Changing a nanobody against a BMC domain-containing protein

Target, a BMC domain-containing protein: MDAIGLIEVIGYVAAIEASDACLKSANVNIVRVDKVGAGIVTLTICGDVGAVKAALEAGEIAASRVGTLRTSHIIPRIHNEVTNALFKTKEPKVCEVSEDKEKNFEIFLSYTS

Starting nanobody: QVQLVESGGGLVQAGGSLRLSCAASGFTFSDLSSYWYRQAPGKEREWVAAIAADTGEIRYADSVKGRFTISRDNAKNTVYLQMNSLKPEDTAVYYCNVLYRVEGYPSERYWGQGTQVTVSA

This is the structural model for those sequences.
Amino acid sequence: MDAIGLIEVIGYVAAIEASDACLKSANVNIVRVDKVGAGIVTLTICGDVGAVKAALEAGEIAASRVGTLRTSHIIPRIHNEVTNALFKTKEPKVCEVSEDKEKNFEIFLSYTS
Amino acid sequence: QVQLVESGGGLVQAGGSLRLSCAASGFTFSDLSSYWYRQAPGKEREWVAAIAADTGEIRYADSVKGRFTISRDNAKNTVYLQMNSLKPEDTAVYYCNVLYRVEGYPSERYWGQGTQVTVSA
């Protein structure tokens, strides 16, 4: 069962800290990273609901330590139809657990450049 | 209705100890990550310690590591900050807060009113 987690921070340093904490703490993937203006960065992760909850906890603490966490979200048990509509892309494999944590971080860096 | 009430502050001599408490109503601490912050006169509010809800992971600011201990008593629905070897620079208003999250909604921080800690030389 796939869940979606979002964490919204201010600044690139906070986004790196939150991403690193999320990936190290649980078996989740970074789905996308959005620069939404005014220095705000939104990190979207996915995985099993328990993994996403654990990752968000770690990311929230990491971002809070540097003082720039705005908010976070979890959407557990997201339906495939909602996932398809939300992402407008290749639906059944939006979230596959990746063993390559380095690749997930590279995806993050590609979005922030 | 979410409420946090800090207690346990006071005046203490340098080298002394205090134990701060943060009692919650409207939620249980086992469900939400909890934080301690402090603000000294004329300074910005700074993070002191955190305890994660699910994993129980604990983190401290470098300035208090080894001297302060955060803990949680789920039976009393209370979070504590044990402060040992207090220094005058620990003088501040101490705040507890939680990052409250309901599935499908953005998270929000809820703050207590704060408790004064004063450490005399």

The target site combines a helical face (including K53, E57, E60, I61 and S64), a strand from T71 to I74, and loop residues L69 and P76. Numbering is sequential along each chain, not by an antibody scheme. All structures and binding outcomes here are computed, not measured.

Each candidate is made from, and compared with, the best design so far, called the parent. Changed residues belong to the binder, and the residues they contact belong to the target.

1. Q: The starting nanobody has no reliable pose. True or false: A53G in CDR2 with G104H in CDR3 boosts affinity. A: True, predicted affinity goes up, and this becomes the parent. The G53 backbone hydrogen-bonds to target E57, while H104 pairs backbones with I74 and rests on I75 and P76. Either change could be responsible.

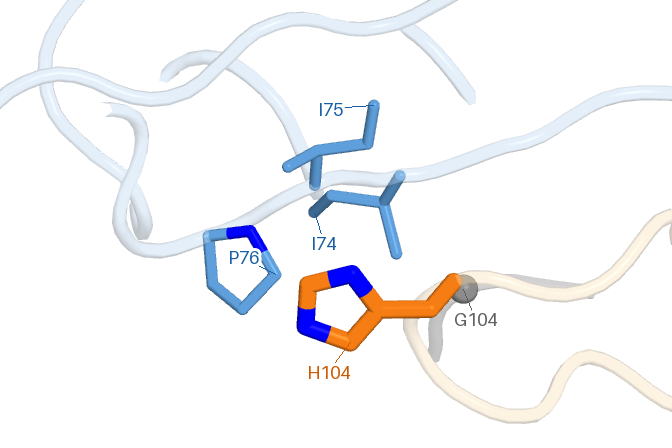
G104H beside target I74, I75 and P76, with the old residue gray, the new orange and the target blue. Here and below, any dashes link polar atoms that lie close in one sampled model; the text follows the consensus of the predictions, so the two can differ.

2. Q: G53 bonds to target E57, and L99 lies against E60 and L69. What do G53D and L99F do to affinity? A: Predicted affinity decreases sharply, leaving no reliable pose. Aspartate may repel E57, or phenylalanine may be too bulky.

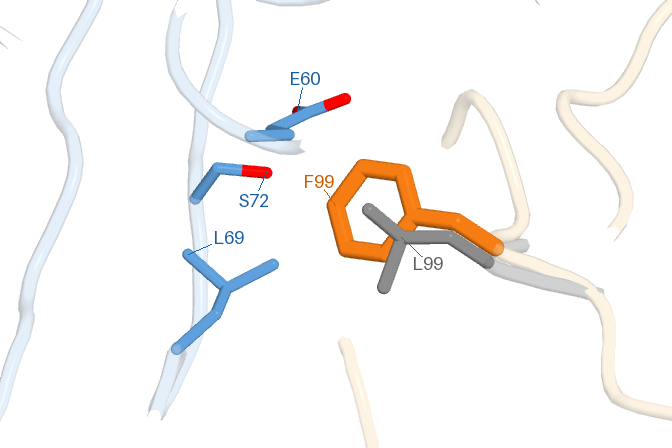
L99F on the parent's pose, near target E60 and L69.

3. Q: G53 bonds to target E57, and H104 contacts I74 through P76. Identify the impact of G53R and H104Y. A: Modelled binding strength is essentially unaffected, so the parent stays. Both backbone bonds persist, which may explain the tolerance. An added bond from Y104 to the R77 backbone brings no evident gain.

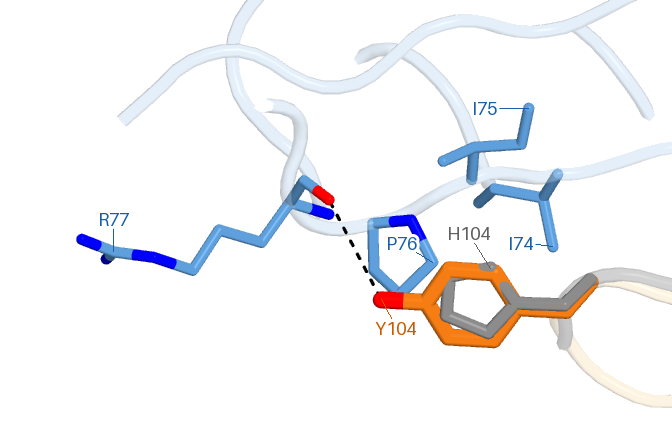
H104Y beside target I74 through R77.

4. Q: G53 bonds to target E57, while R101 salt-bridges E60 and touches L56, H73 and I74. Does the G53A, R101N version bind better? A: No, predicted binding declines steeply, with no dependable pose. Short, neutral asparagine cannot make the salt bridge, though restoring alanine may also hurt.

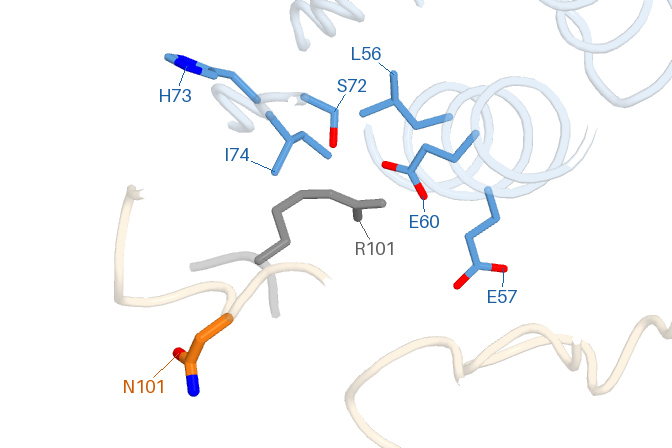
R101N on the parent's pose, near target L56, E60, H73 and I74.

5. Q: H104 contacts target I74 through P76, and P106 rests on H73. Do H104L and P106Y weaken binding? A: Yes, greatly in the model, and the pose becomes uncertain. Losing proline's rigidity may unsettle CDR3, but leucine could share the blame.

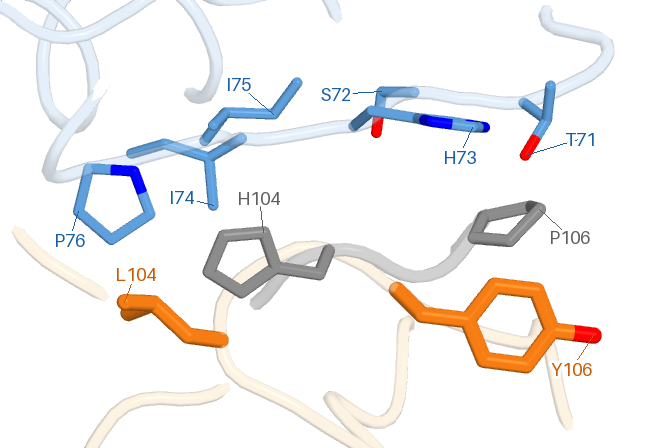
P106Y and H104L on the parent's pose, along target T71 through P76.

6. Q: Y35 in CDR1 touches target I61 and S64, L99 touches E60 and L69, and S107 hydrogen-bonds to T71 and S72. True or false: Y35F, L99A and S107T boost affinity. A: False; predicted affinity goes far down, without a clear pose. The lost hydroxyl, reduced packing or added branching could each contribute.

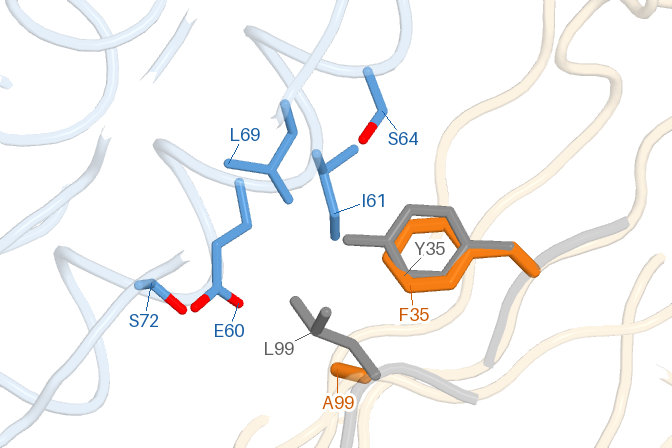
Y35F and L99A on the parent's pose, near target E60, I61, S64 and L69.

7. Q: Y35 lies against target I61 and S64, while Y105 grazes S72 and H73. Evaluate the effect of Y35L and Y105F. A: Computed affinity decreases greatly, and no trustworthy pose emerges. Since Y105 makes so little contact, losing the ring at 35 seems the likelier cause.

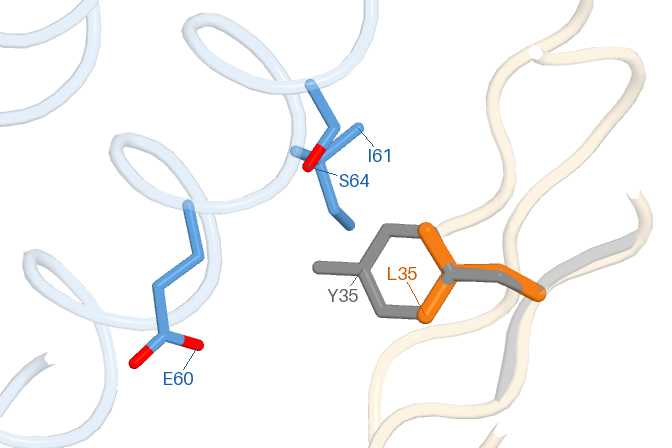
Y35L on the parent's pose, near target I61 and S64.

8. Q: G53 bonds to target E57, and H104 contacts I74 through P76. Identify the impact of G53S and H104G. A: Predicted binding strength decreases sharply. This candidate differs from the start only at 53 and likewise lacks a reliable pose, suggesting that serine is no remedy for alanine there.

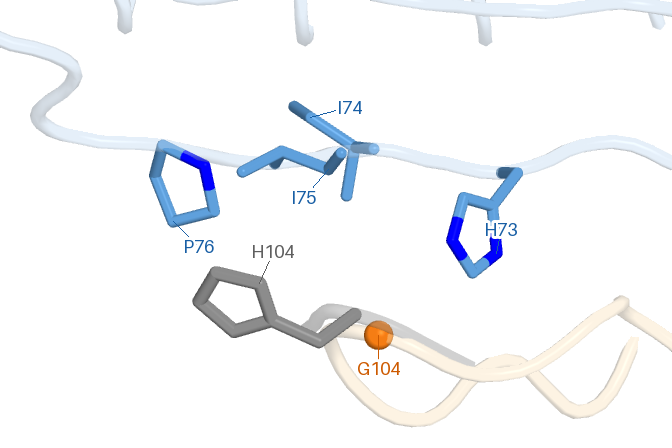
H104G beside target H73 through P76.

9. Q: The binder's own E57 grazes target A58 and I61, H104 contacts I74 through P76, and Y105 skims S72 and H73. Does the E57I, H104G, Y105E version bind better? A: Yes, predicted binding improves, making this the parent. G104 keeps the backbone bond to I74, so histidine is dispensable. I57 and E105 make only glancing contacts, which do not explain the gain.

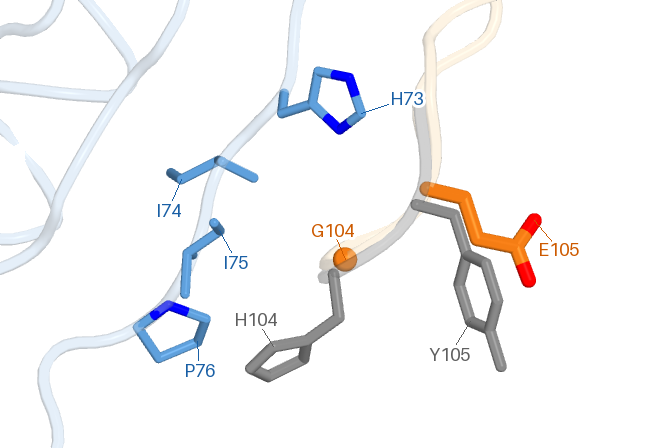
H104G and Y105E beside target H73 through P76.

10. Q: D54 bonds through its backbone to target E57, placing two negative charges close together, and E103 touches I74 and P76. Do D54Y and E103D weaken binding? A: No, they greatly strengthen predicted binding, and both carry forward. Y54 keeps the backbone bond and settles against G50 and K53, while D103 touches only P76. Relieved repulsion and new aromatic packing probably account for the gain.

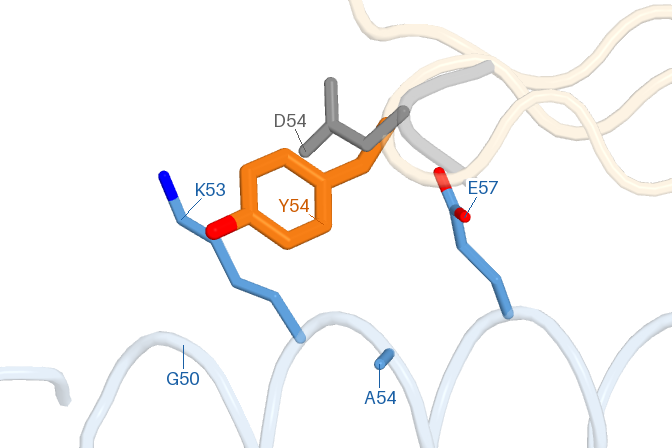
D54Y beside target G50, K53 and E57.

11. Q: Y54 contacts target G50, K53 and E57, G104 pairs with I74, and R109 hydrogen-bonds to S64. True or false: Y54P, G104F and R109I boost affinity. A: False; modelled affinity plunges, leaving the pose unresolved. Proline has no backbone NH to offer E57, and isoleucine's side chain cannot hydrogen-bond, but no single cause is isolated.

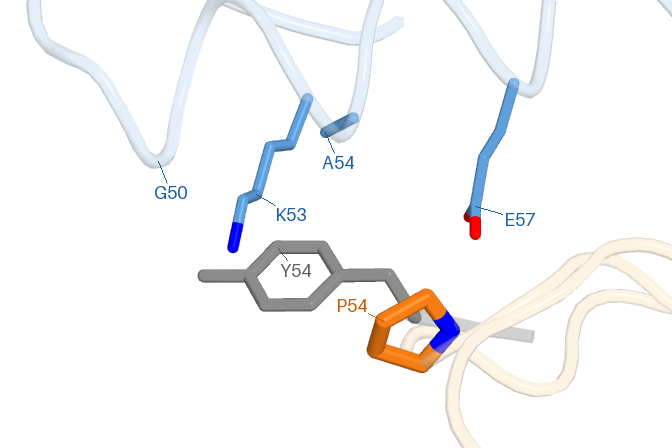
Y54P on the parent's pose, near target G50, K53 and E57.

12. Q: D103 touches target P76, and E105 brushes S72 and H73. Evaluate the effect of D103E and E105Y. A: There is no discernible effect on predicted affinity, and the parent stays. E103 regains contact with I74, while Y105 remains peripheral. These reversals suggest that Y54 supplies most of candidate 10's gain.

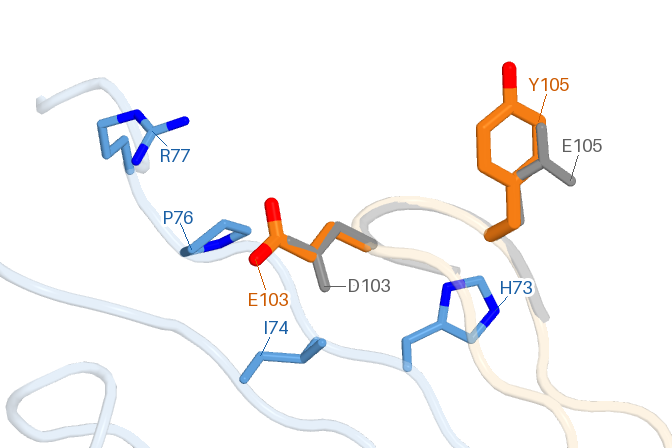
D103E and E105Y beside target H73, I74 and P76.

13. Q: G53 bonds to target E57, and S107 holds T71 and S72 through both backbone and side chain. Identify the impact of G53L and S107G. A: Computed binding strength decreases. L53 loses the E57 bond, and G107 keeps only its backbone bonds. Binder W47 also replaces Y35 against I61 and S64, and L99 moves from L69 to T71, suggesting that the interface shifts as these anchors loosen.

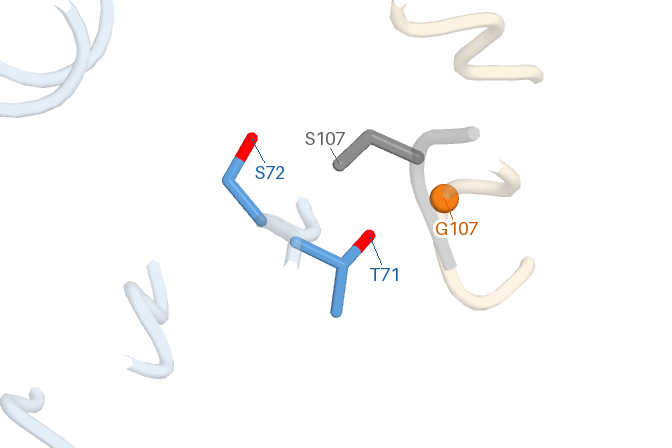
S107G beside target T71 and S72.

14. Q: S33 grazes target E57, Y54 contacts G50, K53 and E57, and S107 bonds to T71 and S72. Does the S33D, Y54V, S107F version bind better? A: No, predicted binding declines severely, with no credible pose. Possible causes are an acid near E57, lost aromatic packing and a bulky ring crowding the strand.

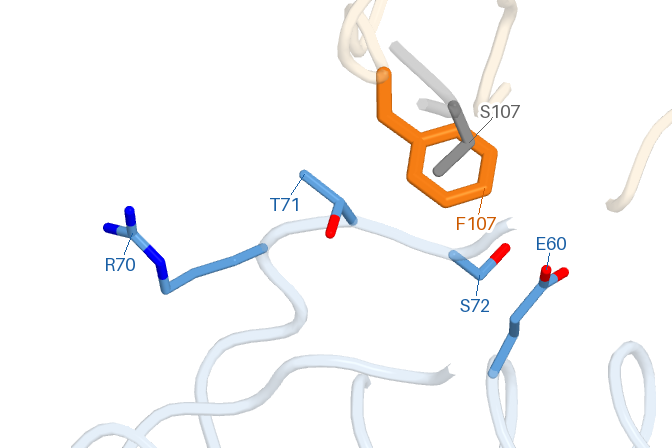
S107F beside target E60, T71 and S72.

15. Q: Y35 rests on target I61 and S64, and P106 on H73. Do Y35Q and P106K weaken binding? A: Yes, the predicted loss is large. Q35 hydrogen-bonds to S64 but gives up I61, and K106 merely skims the strand. Flexible polar side chains seem poor substitutes for these rings.

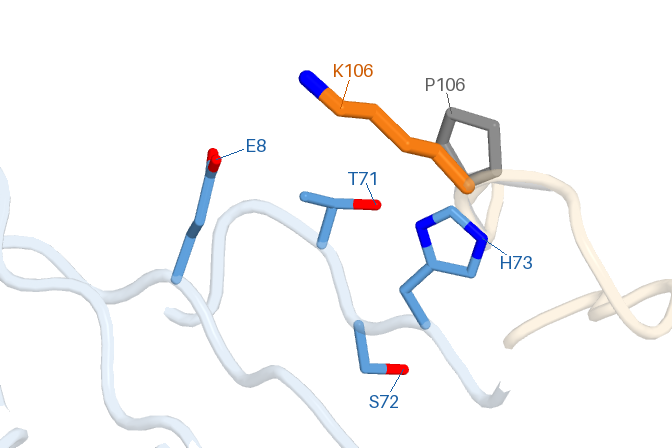
P106K beside target T71, S72 and H73.

16. Q: Y54 contacts target G50, K53 and E57, while S107 bonds to T71 and S72. True or false: Y54E and S107N boost affinity. A: False; predicted affinity goes far down. E54 gains a salt bridge to K53 but loses G50 and returns negative charge beside E57. N107 reaches E60 but drops serine's side-chain bonds to T71 and the S72 backbone, and binder R101 leaves H73. These costs apparently outweigh the new bonds.

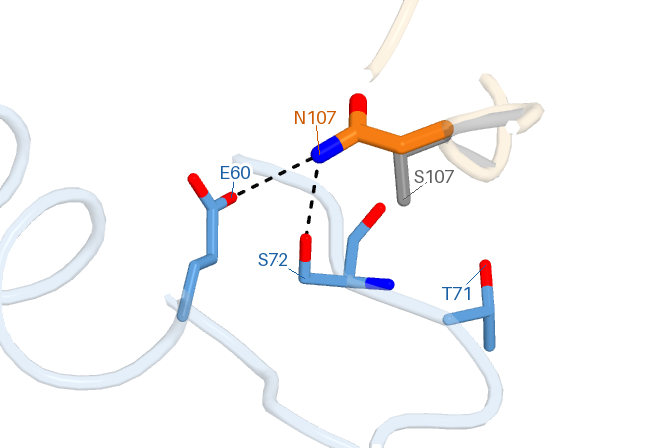
S107N beside target E60, T71 and S72.

17. Q: Y35 touches target I61 and S64, Y54 contacts G50, K53 and E57, and T55 touches A54 and hydrogen-bonds to E57. Evaluate the effect of Y35R, Y54Q and T55P. A: Modelled affinity decreases greatly, without a convincing pose. Proline cannot donate threonine's hydrogen bonds, and losing both tyrosines may add to the damage.

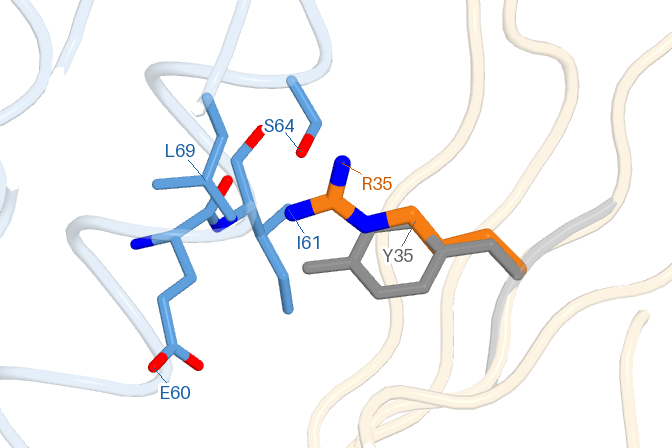
Y35R on the parent's pose, near target E60, I61 and S64.

The best design overall is candidate 10, carrying A53G, D54Y, E57I, E103D and Y105E. It is predicted to bind far better than the start, with moderate confidence in its interface.

Final nanobody: QVQLVESGGGLVQAGGSLRLSCAASGFTFSDLSSYWYRQAPGKEREWVAAIAGYTGIIRYADSVKGRFTISRDNAKNTVYLQMNSLKPEDTAVYYCNVLYRVDGEPSERYWGQGTQVTVSA

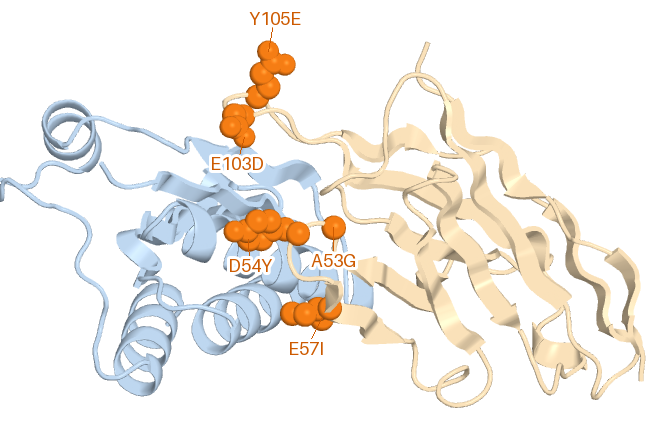
The final complex, with the target pale blue, the binder pale orange and side chains that differ from the start as orange spheres.

On the helical face, the predictions favor a binder backbone at 53 to 55 that hydrogen-bonds to target E57. They favor glycine at 53 (arginine is tolerated in one candidate), tyrosine at 54 against G50 and K53, and the T55 hydroxyl. They also retain aromatic Y35 on I61 and S64, aliphatic L99 on E60 and L69, positive R101 paired with E60, and R109 bonded to S64.

Along the strand, they favor backbone pairing from binder 104 and 107, rigid P106 against H73, and serine's small hydroxyl side chain at 107. Positions 103 to 105 allow some variety. They argue against acids near target E57, proline at 54 or 55, and replacing Y35 or S107, although each warning rests on changes made in combination.